The target was a putative serine/threonine kinase from Entamoeba, possibly just one domain of it.

Target sequence: MMMTNMTFTKGIETPKYMAPEVLNRQHYKMRSDIYSFSITMLQIITWQDPFPKTLYPHPWDIADTITTGKRTNIIKEVQEDIKEIIEKSWQQELNKRLITINEIVRMLERIENT

Starting binder, a 64-residue minibinder: EIAKLAELLERIIEGGSRRDSIRFLRLLASFLASHGEHELLSEIADIVTAAMAESRARRARRSQ

Folding the sequences together gives this model.
């Protein structure tokens, strides 16, 4: 009884009871969050909006730019050390976006300490 | 953790150094790595966007 209740509850939280599409969504979510962090890095470093309403009045204007693999030109203002992190983090193809959040932490620590 | 992030962001808003920005990003990345909470990125993006607007308004008034 307690094992059944624990298994039922834990089954929702553990991989062995998750459907393949749920596990795949979690993998894509992690890589999606890496992309989102790259945009935050760009905003903080350059103090610019990469998608200003004057150029992107509607959300689909932004979506069209991103999905075609185009990237904001303000990346050109970023020094090479941070630029490397951003560019690895926003690769269009998920199989090329292999940088992890822990690697980002280590790269930023290295830059911070130089 | 959250308090330090807010402190650094306030320094960046007021014209903080590149070092402040890098430290902020490292702490934010470390927090995300430890907690796995991703809604924080959306909240940070909104705060940064608002702060950029506020920064531009302050600079315009300073010139009078």
């Amino acid at each position: 009884m307690m094992m059944t209740n624990m298994t039922f509850t834990k089954g929702i939280e553990t991989p062995k009871y998750m459907a393949p599409e749920v596990l795949n969504r979690q993998h894509y979510k992690m890589r999606s969050d890496i992309y989102s962090f790259s945009i935050t890095m760009l905003q903080i470093i350059t103090w610019q909006d990469p998608f200003p309403k004057t150029l992107y009045p509607h959300p689909w204007d932004i979506a069209d730019t991103i999905t075609t693999g185009k990237r904001t030109n303000i990346i050109k203002e970023v020094q090479e050390d941070i630029k490397e992190i951003i560019e690895k983090s926003w690769q269009q193809e998920l199989n090329k976006r292999l940088i992890t959040i822990n690697e980002i932490v280590r790269m930023l620590e290295r830059i911070e300490n130089t | 953790e959250i308090a330090k992030l807010a402190e650094l962001l306030e320094r960046i808003i007021e014209g903080g150094s590149r070092r402040d920005s890098i430290r902020f990003l490292r702490l934010l990345a470390s927090f995300l790595a430890s907690h796995g909470e991703h809604e924080l990125l959306s909240e940070i993006a909104d705060i940064v966007t608002a702060a950029m607007a506020e920064s531009r308004a302050r600079r315009a008034r300073r010139s009078q």

The site was largely helical. The target presented a hydrophobic patch made of Phe37, Met41, Ile44, Ile45, Ile101 and Leu108, with Trp47 on an adjoining loop and the acidic Asp33, Asp81 and Glu112 nearby. The binder met it mainly with its second and third helices. All structures and outcomes here were computed, and none was tested experimentally. Each mutant was compared with its parent, the best design up to that point.

## Mutant 1: I13G

Binder Ile13, in helix 1, rested against target Trp47. Set against the parent, I13G was predicted to bind about equally well and was not kept. Glycine hardly reached the indole, but binder Leu9 now lay against it, perhaps compensating.

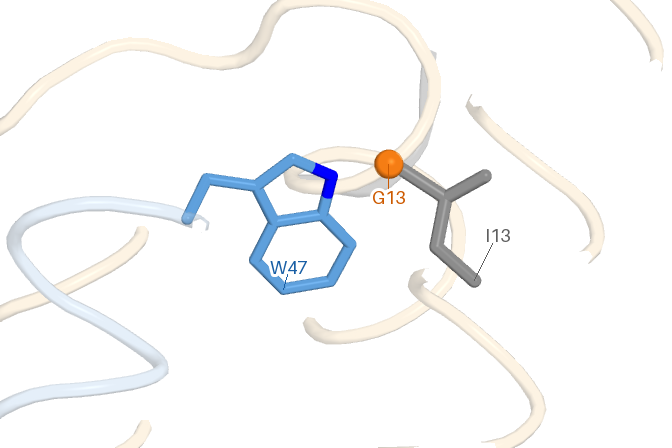
I13G beside target Trp47, with the old side chain gray, the new one orange and target residues blue. Only one of the repeated predictions is pictured each time, with dashes for its possible hydrogen bonds; a bond that most other predictions lack is treated as absent in the text.

## Mutant 2: L9A, R18K, A29F

Binder Leu9 grazed target Ile44. In helix 2, Arg18 hydrogen-bonded to target Gln79 and formed a salt bridge with Asp81, while Ala29 sat against target Phe37. Together the replacements were likely detrimental to binding, according to the prediction.

Ala9 had no lasting contact, and Lys18 kept the charge but neither polar bond. Phe29 reached further across the hydrophobic patch, yet binder Leu28 and Leu32 lost Phe37. Either crowding or the missing arginine bonds could have been responsible.

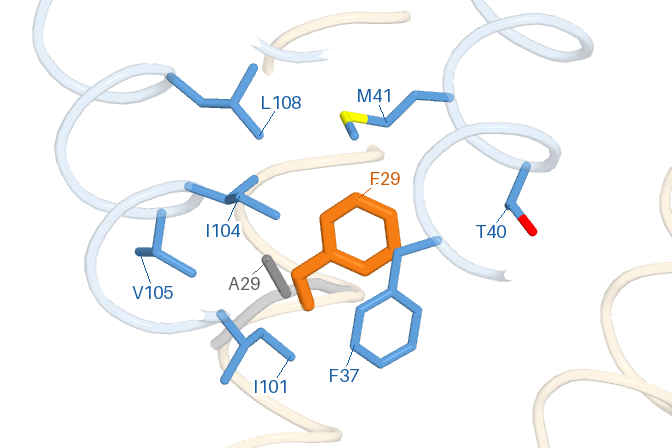
A29F among target Phe37, Met41, Ile101, Ile104 and Leu108.

## Mutant 3: L32Y, T49D, S63A

Binder Leu32, in helix 2, lay on target Phe37. In helix 3, Thr49 brushed target Gln43 and Ser63 had no regular partner. This set strengthened the modelled interaction and became the parent.

Tyr32 leaned on target Ile101 and hydrogen-bonded to Asp33, while binder Asp49 hydrogen-bonded to target Gln43. Ala63 stayed out of contact. Tyrosine plausibly suited a boundary between hydrophobic and charged surface, though the gain could not be assigned to one replacement.

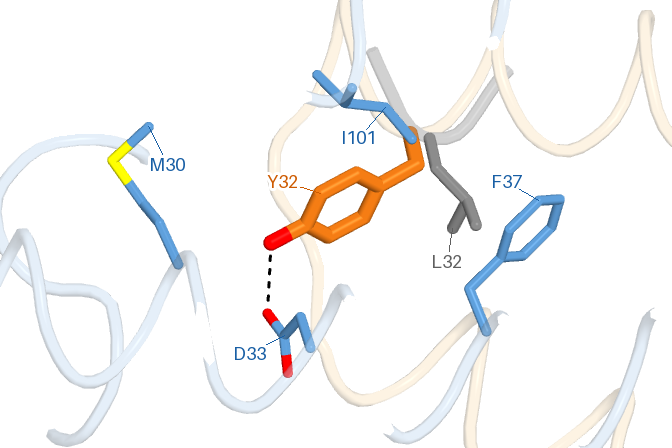
L32Y with target Met30, Asp33, Phe37 and Ile101.

## Mutant 4: I12W, I22Y

Binder Ile12 touched target Trp47, and Ile22 nestled against target Ile82, Ile111 and Glu112. The two aromatic replacements greatly weakened predicted binding.

Trp12 added target Ile44, and Tyr22 hydrogen-bonded to target Gln79. However, binder Arg18 lost its salt bridge and Leu25 lost target Phe37. The larger rings may have displaced interactions worth more than those they made.

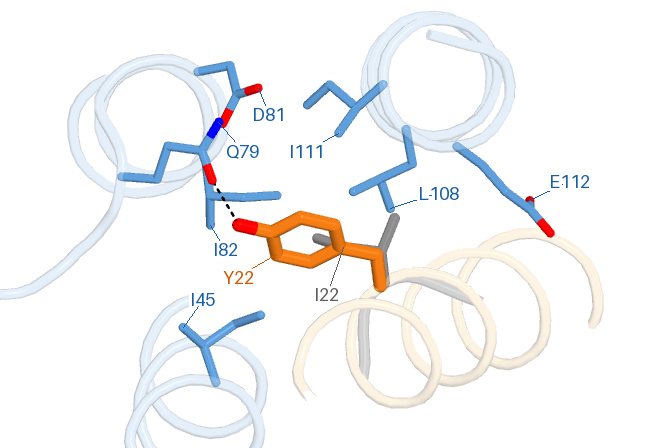
I22Y near target Ile45, Gln79, Asp81, Ile82 and Ile111.

## Mutant 5: G36K

Binder Gly36, in the loop between helices 2 and 3, made no consistent contact with the target. With G36K present, predicted binding appeared enhanced, and this mutant became the parent.

Lys36 had no consistent partner either, and some contacts elsewhere faded, so the contacts did not explain the gain. An altered loop conformation or long-range attraction to the acidic site was conceivable.

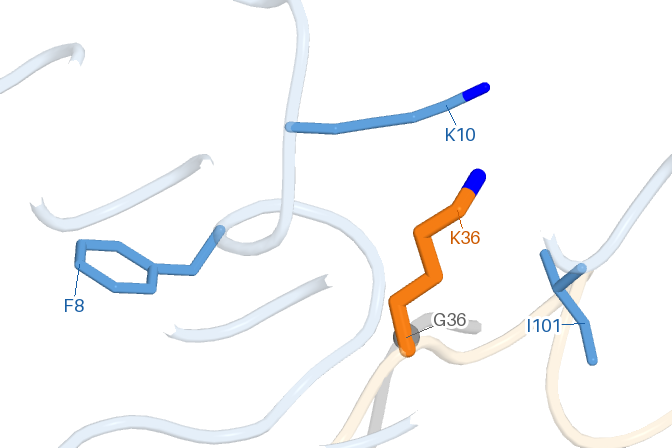
G36K with target Phe8, Lys10 and Ile101.

## Mutant 6: R23Y, R26N, I44T

Binder Arg23 and Arg26, in helix 2, both formed salt bridges with target Glu112, and Arg26 also lay along Leu108 and Glu109. The binder's own Ile44 skimmed target Thr40. The computed comparison put this mutant below its parent.

Tyr23 scarcely met Glu112, Asn26 held it by a neutral hydrogen bond, and Thr44 lost touch with the target. Removing both positive charges beside the glutamate was a plausible, but not isolated, cause.

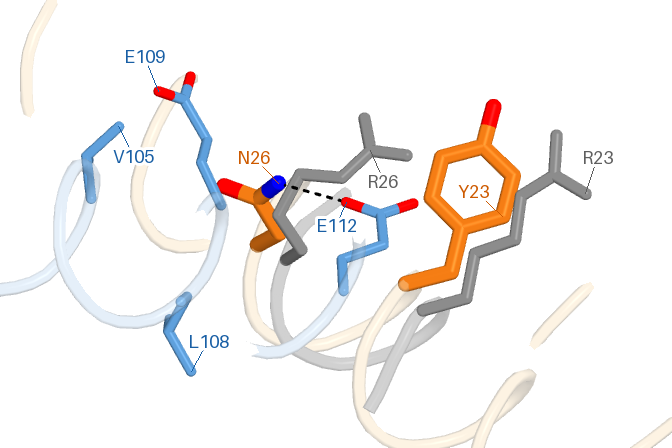
R26N and R23Y facing target Val105, Leu108, Glu109 and Glu112.

## Mutant 7: S42L

Binder Ser42, in helix 3, had no stable target contact. S42L was expected to be neutral for binding, and the parent stayed. Leucine found no partner either, so its extra hydrophobic surface presumably went unused.

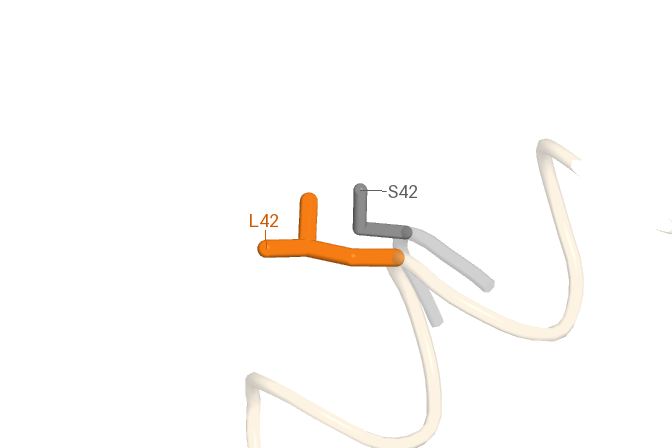
S42L, with no target residue close enough to be drawn.

## Mutant 8: I13G, F31G

Binder Ile13 still contacted target Trp47, whereas Phe31, in helix 2, did not engage the target. The pair left the predicted interaction essentially alone and was not retained. Binder Leu9 again covered Trp47, and Gly31 made no contact. Neither original side chain seemed necessary for the modelled interface, although glycines can destabilize a real helix.

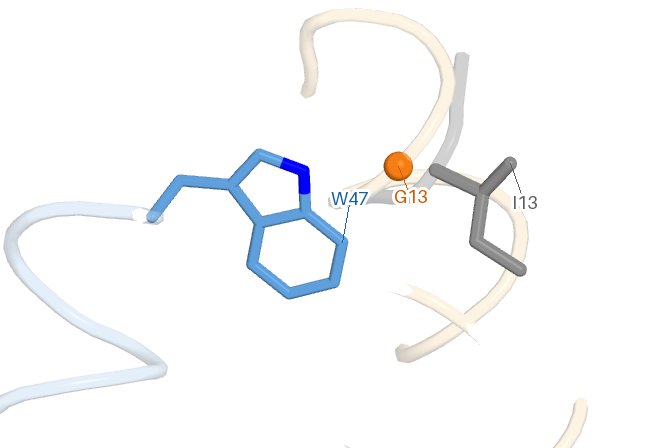
I13G next to target Trp47.

## Mutant 9: I13G

The replacement of binder Ile13, the neighbour of target Trp47, was now made alone in the current parent. It left predicted binding about unchanged and was not adopted. Binder Leu9 once more met the indole, and Ser21 hydrogen-bonded to the backbone of target Ile44. Helix 1 apparently had more than one way to cover the tryptophan.

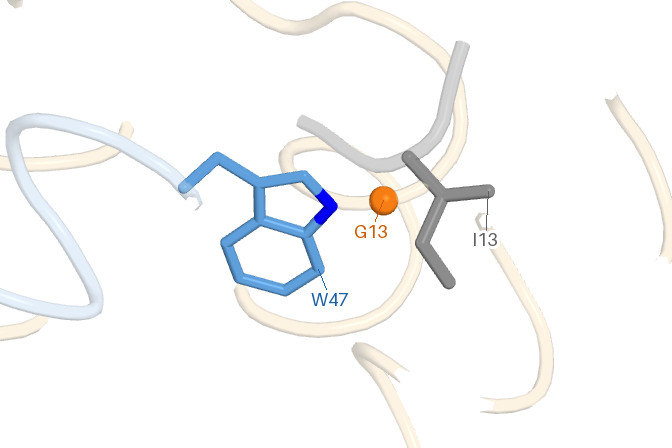
Binder replacement I13G and target Trp47.

## Mutant 10: R26H, E39S

Binder Arg26 paired with target Glu112 and lay across Leu108 and Glu109, while Glu39, in helix 3, had no steady partner. With both replaced, modelled binding appeared unaffected, and the parent stood.

His26 kept those neighbours, added target Val105 and hydrogen-bonded to Glu112. Ser39 remained unengaged. This salt bridge therefore looked dispensable, at least with histidine in its place and binder Arg23 intact.

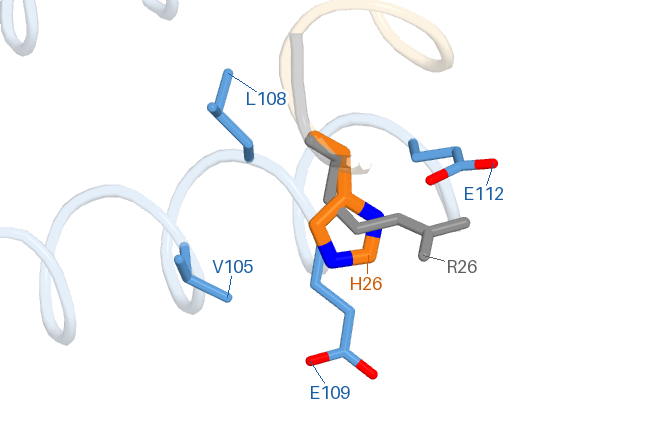
R26H against target Val105, Leu108, Glu109 and Glu112.

## Mutant 11: L25H, R26N, E37D

Binder Leu25, in helix 2, sat among target Met41, Ile44, Ile45 and Leu108. Arg26 bridged to target Glu112, and the binder's loop residue Glu37 grazed target Thr9. The prediction placed this mutant far below the parent.

His25 remained in the hydrophobic patch, Asn26 hydrogen-bonded to Glu112, and Asp37 lost contact. Binder Asp49 also lost its bond to target Gln43. Burying a polar imidazole without a hydrogen-bonding partner was the likeliest penalty, though the other replacements may have contributed.

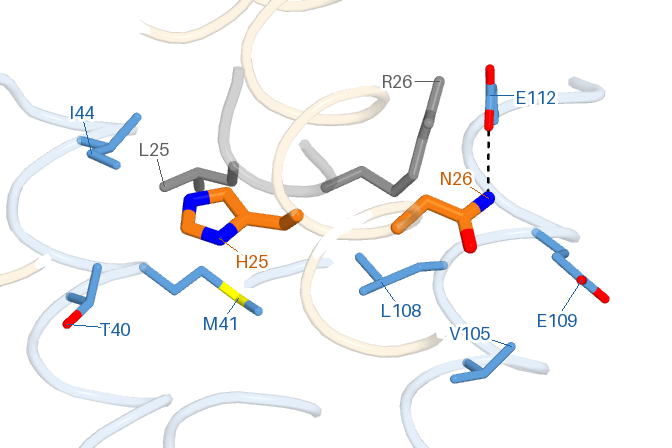
L25H and R26N with target Thr40, Met41, Ile44, Leu108 and Glu112.

## Mutant 12: R26Q, L41T, S55E

Besides the bridge from binder Arg26 to target Glu112, this mutant altered two helix 3 contacts: Leu41 against target Asp33, and Ser55 hydrogen-bonded to target Trp47. The combination was predicted to be strongly detrimental.

Gln26 stayed on target Leu108 and Glu109 but made no bond to Glu112. Thr41 only brushed target Phe37, and Glu55 scarcely reached Trp47. Losses at separate parts of the interface probably added up.

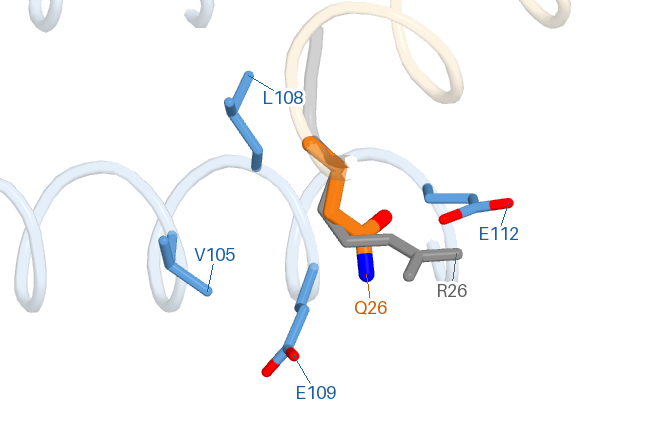
R26Q beside target Val105, Leu108, Glu109 and Glu112.

## Mutant 13: A33S, A51M

Binder Ala33, in helix 2, touched target Ile101, and Ala51, in helix 3, touched target Trp47. Replacing both sharply weakened the computed interaction.

Ser33 kept Ile101 and gained a hydrogen bond to target Asn102, whereas Met51, despite its size, nearly lost Trp47. Methionine may have been too long for a spot where the helix approached the indole closely.

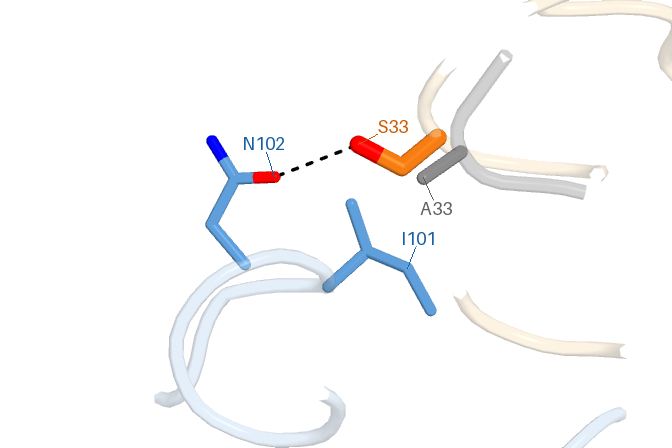
A33S with target Ile101 and Asn102.

## Mutant 14: L28A, D46T

Binder Leu28, in helix 2, contacted target Phe37, and Asp46, in helix 3, had no persistent contact. These replacements strengthened predicted binding and were carried forward as the new parent.

Ala28 still touched Phe37, and Thr46 stayed clear of the target. Binder Leu9 gained target Trp47, and Lys36 gained target Met30. A smaller side chain may have let the helix settle closer, or removing a negative charge may have helped near an acidic site.

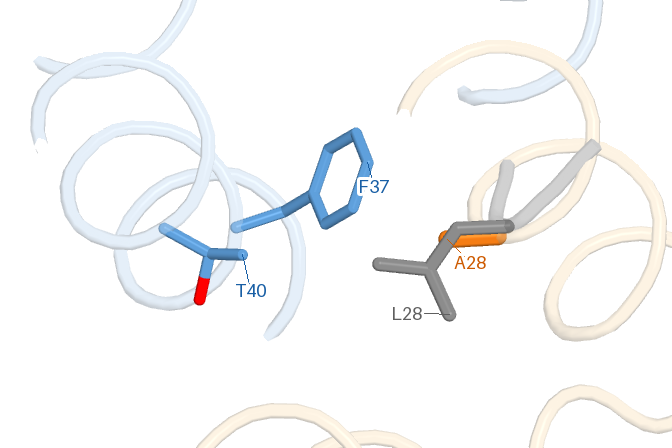
L28A next to target Phe37 and Thr40.

## Mutant 15: L41P, M52Y

In helix 3, binder Leu41 lay against target Asp33 and Phe37, and Met52 spanned target Gln43, Trp47 and Gln48. In the presence of both replacements, predicted binding appeared diminished.

Pro41 lost Phe37, and nearby binder His38 lost its hydrogen bond to Asp33. Tyr52 gave up Gln43 but bonded to the backbone of target Asp49. Proline could have distorted the helix, although the tyrosine was not cleared of blame.

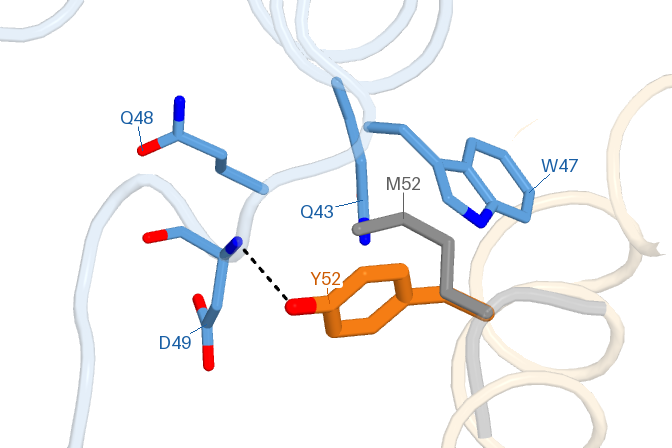
M52Y with target Gln43, Trp47, Gln48 and Asp49.

## Mutant 16: Y32L, D49T

Binder Tyr32 and Asp49 hydrogen-bonded to target Asp33 and Gln43, respectively. Restoring the starting residues gave weaker computed binding than the parent's.

Leu32 lay against target Phe37 and Ile101, Thr49 only skimmed Gln43, and both hydrogen bonds vanished, as did that of binder His38. This agreed with mutant 3 and supported the pair, without separating their contributions.

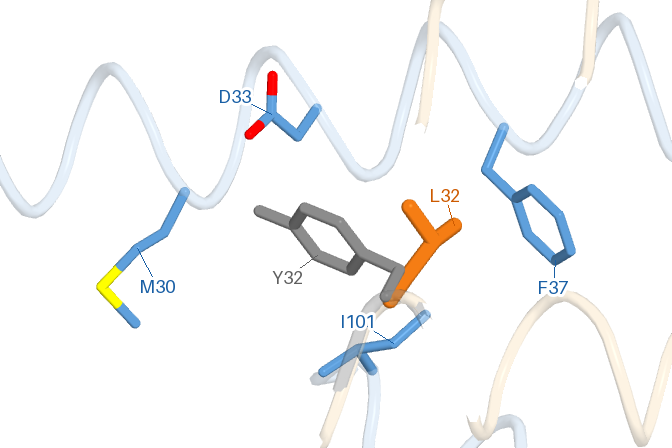
Y32L among target Met30, Asp33, Phe37 and Ile101.

## Mutant 17: R18L, A28L, S30R

Binder Arg18 bonded to target Gln79 and Asp81, Ala28 touched target Phe37, and Ser30 grazed target Val105. The three replacements were expected to be highly detrimental to binding.

Leu18 made only glancing contacts, Leu28 kept Phe37, and Arg30 lay against Val105. Binder Leu25 lost target Leu108. As in mutant 2, losing the arginine's polar bonds was a likely cost, perhaps compounded by renewed bulk at position 28.

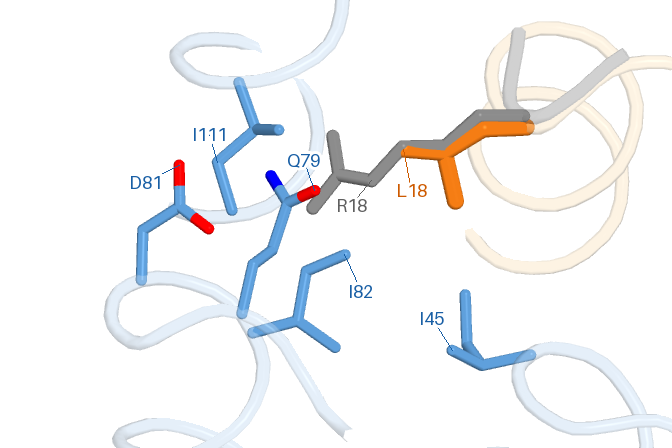
R18L near target Ile45, Gln79, Asp81, Ile82 and Ile111.

## Mutant 18: M52S

Binder Met52 stretched across target Gln43, Trp47 and Gln48. This single replacement greatly weakened the predicted interaction.

Ser52 retained only Trp47, and binder Ser55 lost its hydrogen bond to that residue. Methionine's long, flexible side chain probably filled this surface and steadied helix 3 against the target loop in a way serine could not.

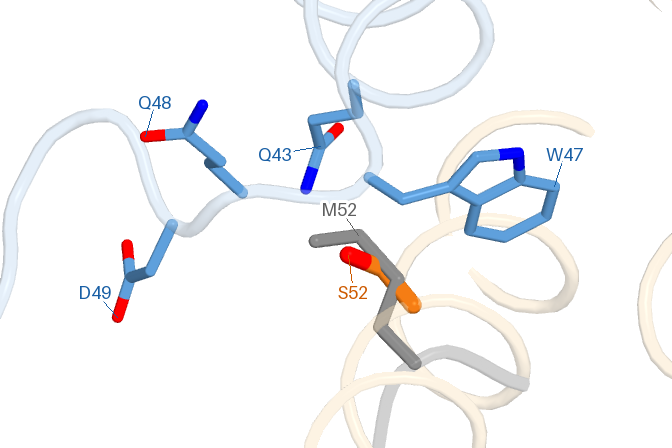
M52S facing target Gln43, Trp47, Gln48 and Asp49.

## Mutant 19: A33S

Binder Ala33 rested on target Ile101. On its own, A33S left modelled binding about unchanged and was not kept. Serine again added a hydrogen bond to target Asn102, to no evident advantage. That pointed to A51M as the main liability in mutant 13, although the parent had since changed.

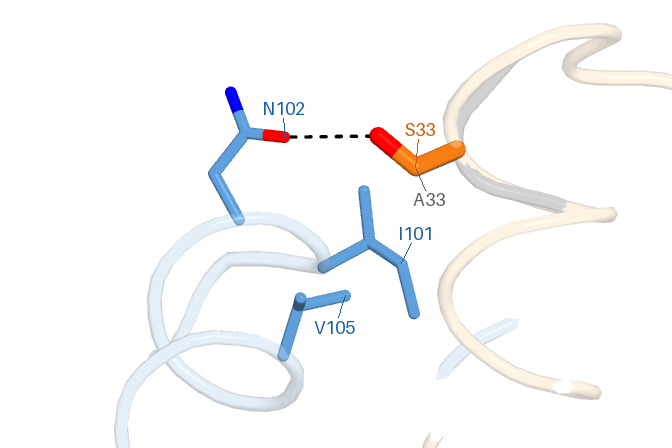
A33S beside target Ile101, Asn102 and Val105.

## The final design

The best design was mutant 14, carrying L28A, L32Y, G36K, D46T, T49D and S63A. It was predicted to bind far better than the starting binder, with a confidently modelled interface.

Final sequence: EIAKLAELLERIIEGGSRRDSIRFLRLAASFYASHKEHELLSEIATIVDAAMAESRARRARRAQ

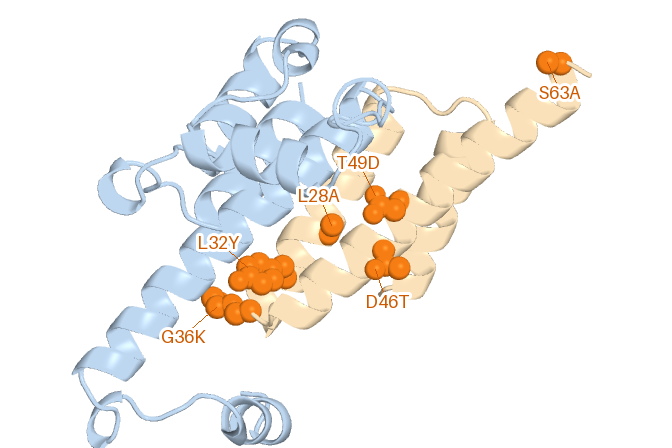
The final complex, with the target pale blue, the binder pale orange and side chains that differ from the start as orange spheres.

## What the target wanted

The predictions favored a closely fitted hydrophobic centre. Binder Leu25 lay among target Met41, Ile44, Ile45 and Leu108, Ile22 met target Ile82 and Ile111, and Leu41 and small residues at 28 and 29 covered target Phe37. Around target Trp47, the clearest preference was for binder Met52, with a small Ala51 and a hydrogen-bonding Ser55 alongside.

At the rim they favored matched polar groups: binder Arg18 for target Gln79 and Asp81, Tyr32 and His38 for target Asp33, and Asp49 for target Gln43. Target Glu112 was well served by binder Arg23 with arginine or histidine at 26. Binder Lys36 helped for reasons that remained unclear, while positions 13, 31, 33, 39 and 42 tolerated the replacements tried.

The predictions disfavored shortening binder Met52 to serine. Less certainly, because these came in combinations, they argued against bulk at binder positions 22, 29 and 51, a polar residue at 25, threonine or proline at 41, and replacing Arg18. Several mutants made new contacts and still fared worse, so added contact was no sure guide to predicted binding.